The target was an NADPH-dependent FMN reductase-like domain-containing protein.

Target sequence: MKLINILGSPRKKGTSARIAESFVEAAKIHGAQVDNFYLNNMDYRGCQGCEQCHTKADKCILKDDLTVVLDKMRSAEIAVFSTPVYMGGTSGQFKQFIDRTWSQVAVDYTSEQPFSSRLPDGKIAIFILTQADVEEKHTDIVERYTEIFGLYGYDIRVIRSAGLIDGRSDADVSAAQEKIVMLAHELLGTR

Starting minibinder: NYVYEYYASGKSFLKRLRRAYEEALAASDNGDDLEARREIATRVFYEVLEQGSGSSLDRRRRRR

Predicted complex (target, then binder):
């Protein structure tokens, strides 16, 4: 089983990154092969709006550190996406990455299905979202990203941890870690 | 803190998108024109995105 782990946290020990680590470690116990991508250490640009992925190529034409990430999204059976909530959205580096994933959509206006996924069927997205704010805030982010990942044909599982009072890397995320370890057992434990 | 689980199917979203596009195209006077198709597809994409946000979430859980 191939897994990619895409860390949107600017801190390797941030709450979203620690929850993602618990999933990845559980998946490795079940024999998963994991590629880790810590976006904050990578050198890349956001989408340039050039449209060449839909007109002249079948992938993003930019050559930077995201090239390998976008490529491996097409082969991994599970993709883990994690980010804190910053300013009502994801982290900035995660948003820059997400804009580049538009290249994973094929567009053909002559077809009866003008938008389709370039990802094979049966892939799973694990979306990990952490927020200091109370649970009633930021549910729109969950909705928005399930639709984005849905456009790529993923089956989507979300773990959202809210009310992380200090928002610091030492916040207690054990409840989210327990749930996501159980999810890893569910998804990989029958293999 | 509070922990929530959600799940959704990408196949469901893509099916809704396809159906909405087919309906809009069938209702169009010039559905064979490429620019009309582009405009309809873009509009339908945006409408499905707005309409389906609540319906794509199937389950939620909390910890105390």

All structures and outcomes here were computed predictions, not laboratory measurements.

## Variant 1

Of the starting design and its Y2Q+Y21R+L49R+G52L variant, the better predicted binder was the starting design, which remained the working design. Binder Y21 had rested against target E112 and P114, and binder L49 against target E147. The variant could not be placed reliably, leaving no new contacts to explain the loss.

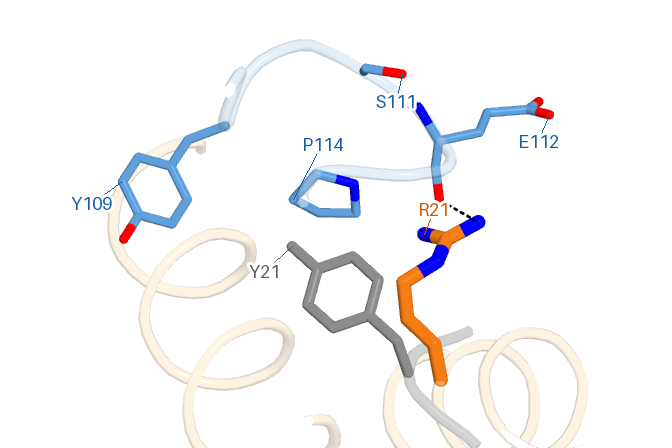
Y21R near target Y109, E112 and P114, with the old side chain gray, the new one orange and target residues blue. Dashes in these pictures mark polar contacts in a single prediction; the text follows the consensus of the predictions, so the two can differ.

## Variant 2

Y7R+R63Y brought a predicted affinity gain. Although close to the positive target R157, the new R7 formed a salt bridge with target E186. Position 63, previously without a lasting contact, now packed against and hydrogen-bonded to target K179. Either could have helped, and both changes were kept.

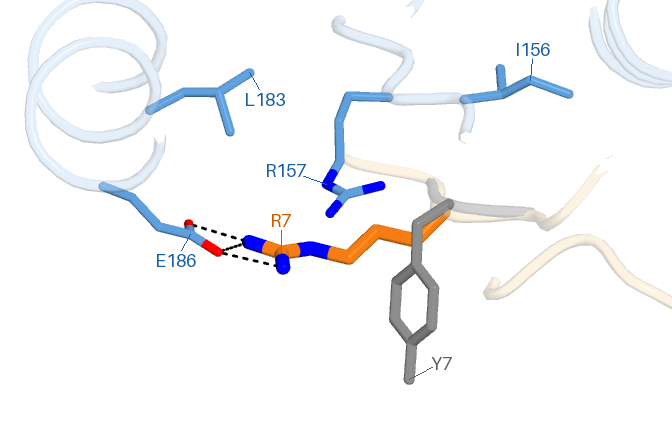
Y7R near target R157 and E186.

## Variant 3

Y2S+L14R seemed unfavorable to predicted binding and was dropped. Serine preserved the backbone hydrogen bond to target A162 but lost tyrosine's packing on target E135. R14 gained a salt bridge with target D121, perhaps too little to offset losing the binder's R62 bridge to target E135 and its Y63 hydrogen bond to target K179.

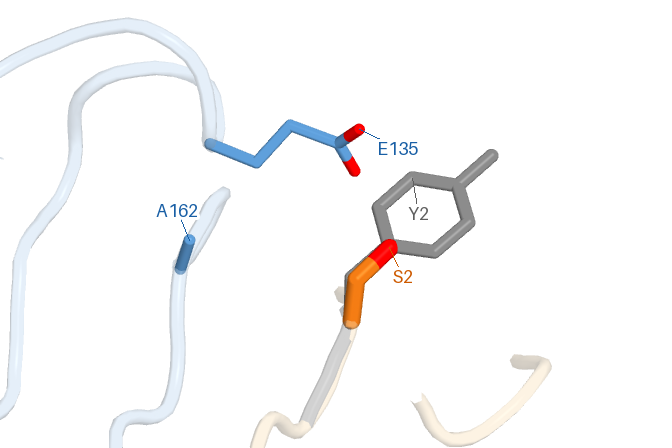
Y2S near target E135 and A162.

## Variant 4

Between the working design and V3I+F13Y, the prediction favored the working design by far. Binder V3 had fitted against target A175 and A176, and binder F13 against target E147 and L151. Both replacements added bulk, but without a dependable model of the complex, crowding remained a guess.

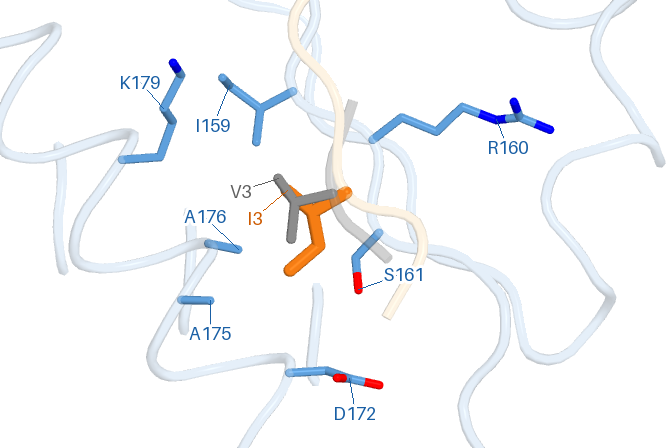
V3I near target A175, A176 and K179.

## Variant 5

E5D+F13L brought a large predicted affinity loss and was discarded. No reliable binding arrangement emerged. The shorter aspartate may have missed glutamate's salt bridge with target K179, or leucine may have covered target E147 and L151 less well than the aromatic ring had.

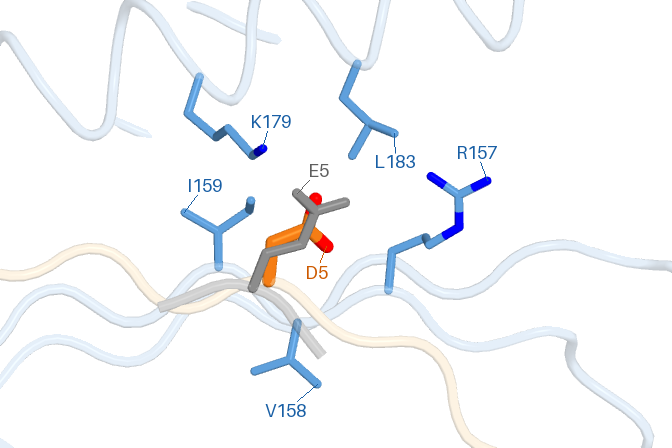
E5D near target R157, I159 and K179.

## Variant 6

Y2S+Y21F+S53P+R62I appeared favorable to modelled binding and was adopted. This time S2 hydrogen-bonded to target E135, while position 62 exchanged its salt bridge with that residue for packing on target K179. F21 retained contact with target E112 and P114. Proline gave up a backbone hydrogen bond to target E147 but lay across target E143, T146 and E147. No single change could be credited.

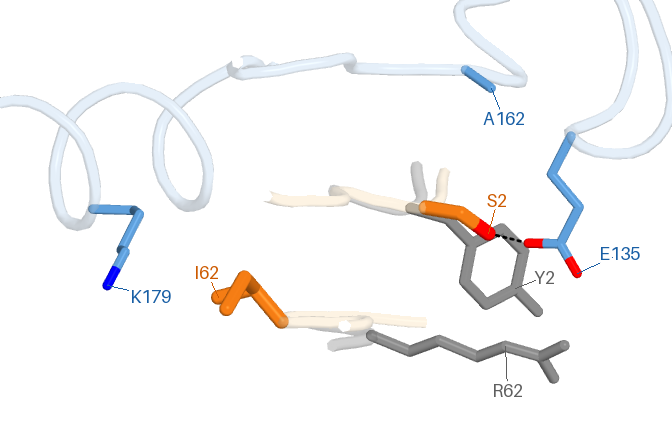
Y2S+R62I near target E135, A162 and K179.

## Variant 7

Against S2D+Y4F+Y6W+A41M, the working design was much the better predicted binder and was retained. D2 replaced a hydrogen bond to target E135 with a nearby like charge, a plausible source of repulsion. F4 and W6 kept their backbone pairing but lost side-chain hydrogen bonds to target E135 and R160, respectively. M41 lost alanine's contact with target F115.

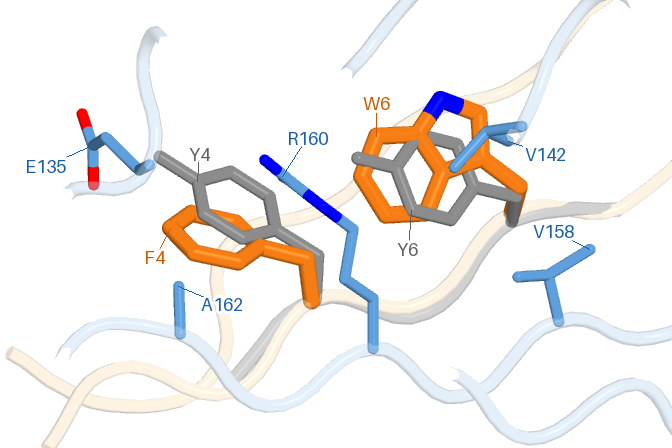
Y4F+Y6W near target E135, V142, V158 and R160.

## Variant 8

Y4F+L14R registered a predicted affinity gain and was carried forward. F4 still packed on target E135 without its hydrogen bond. R14 traded contacts with target Q113 and L151 for a salt bridge with target D121. Both changes had appeared in losing variants, showing that a combination's result need not apply to each member.

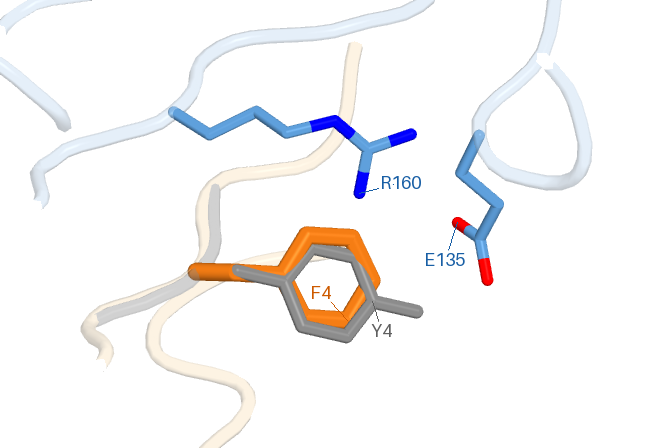
Y4F near target E135 and R160.

## Variant 9

N1G+R7E+A8L+F45L seemed to weaken predicted binding and was set aside. E7 formed a salt bridge with target R157, and L8 packed on target T146 and I156. However, G1 lost packing on target G163 and L164, L45 no longer reached target W102, and binder L17 left target F115. These losses may have outweighed the gains.

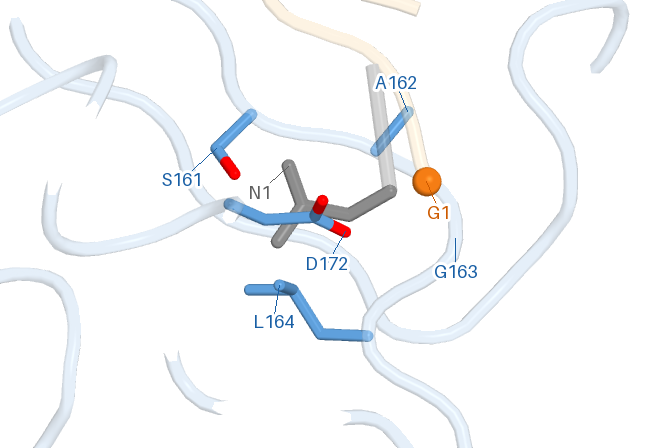
N1G near target G163, L164 and D172.

## Variant 10

Of the working design and F13L+R16L, the former was predicted to bind far better and stayed. L13 lost contact with target G150, and neutral L16 could not replace arginine's salt bridge with target E147. Every replacement of F13 had accompanied a large loss, suggesting that phenylalanine mattered, although none was tested alone.

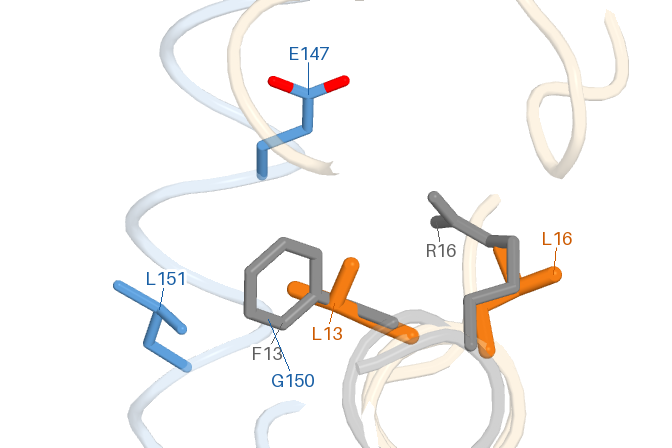
F13L+R16L near target E147, G150 and L151.

## Variant 11

N1G+S9P+F45L+Y63A left predicted affinity about the same and was not adopted. Position 9 only grazed target Y154 and D155 before and after. G1 shed packing on target G163 and L164, L45 left target L151, and A63 merely brushed target A175. These contacts were apparently dispensable or offset elsewhere.

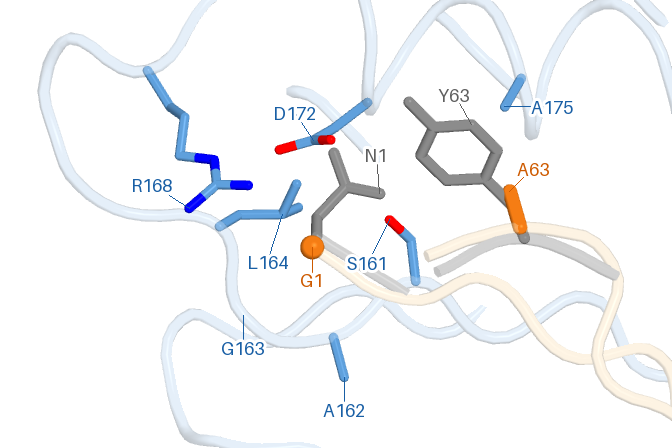
N1G+Y63A near target G163, L164, D172 and A175.

## Variant 12

R16V+P53H appeared strongly unfavorable to computed binding and was rejected. Valine removed the salt bridge with target E147, while histidine lost nearly all of proline's packing along the same target helix. As in variant 10, the binder seemed sensitive to losing its hold around that glutamate.

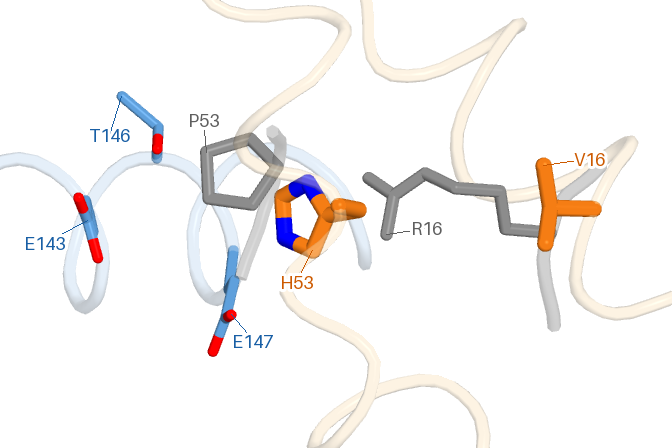
R16V+P53H near target E143, T146 and E147.

## Variant 13

Compared with the working design, A8L+L17F+T42L was the better predicted binder and replaced it. L8 added packing on target T146 and I156, F17 reached target P114 as well as F115, and L42 settled against target Y109 and F115. Together, the larger hydrophobic side chains probably buried more surface.

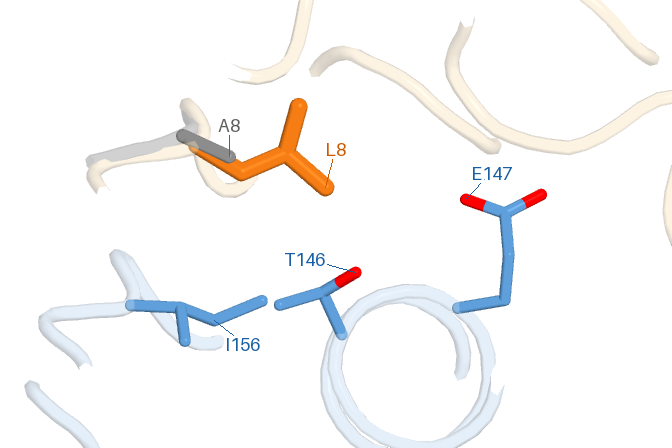
A8L near target T146 and I156.

## Variant 14

V3K+L8M+R38K+F45Y produced a large predicted affinity loss and was not kept. Charged K3 abandoned the small nonpolar patch at target A175 and A176, and nearby binder N1 lost its contacts too. M8 lost target T146, and Y45 lost target W102. A new salt bridge from K38 to target E51 apparently could not compensate.

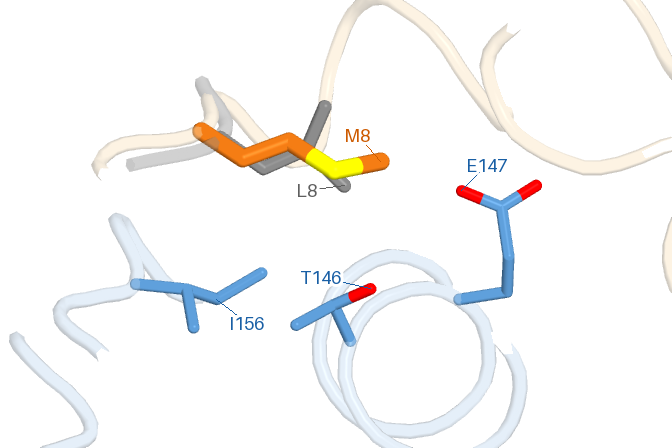
L8M near target T146 and I156.

## Variant 15

N1G+F45L+V48Q+L49I seemed favorable to predicted binding and was accepted. G1 hydrogen-bonded to target D172 through its backbone, L45 maintained packing on target W102, F115 and L151, and position 48 still only skimmed target E147. I49 newly contacted target I148. Because N1G and F45L had earlier appeared without a gain, that hydrophobic contact was a plausible but unproven contributor.

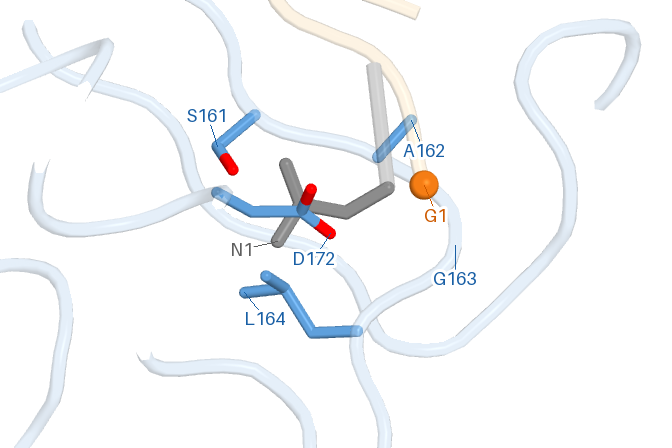
N1G near target G163, L164 and D172.

## The resulting design

Variant 15 was the best overall, predicted to bind far better than the starting design.

Final sequence: GSVFEYRLSGKSFRKRFRRAFEEALAASDNGDDLEARREIALRVLYEQIEQGPGSSLDRRRIYR

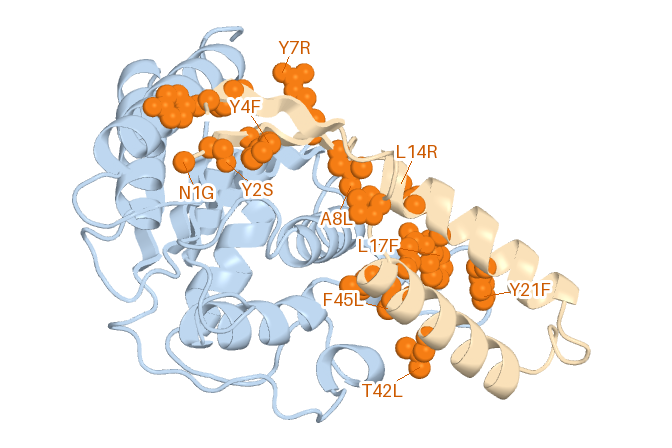
The final complex, with the target pale blue, the binder pale orange and side chains that differ from the start as orange spheres.

The predictions favored a binder whose first strand paired with the target backbone through positions 2, 4, 6 and 8. That strand carried valine at 3, aromatic rings at 4 and 6, glutamate at 5 facing target R157 and K179, and leucine at 8.

On the binder's helices, they favored phenylalanine at 13, 17 and 21 and aliphatic residues at 41, 42, 45 and 49, covering the target surface around P114, F115, I148 and L151. Arginines at 14 and 16 paired with target D121 and E147, while binder P53, I62 and Y63 added packing.

The changes to avoid, though tested only in combinations, were replacing binder V3 or F13, shortening E5, removing the charge at 16, and placing an acidic side chain beside target E135.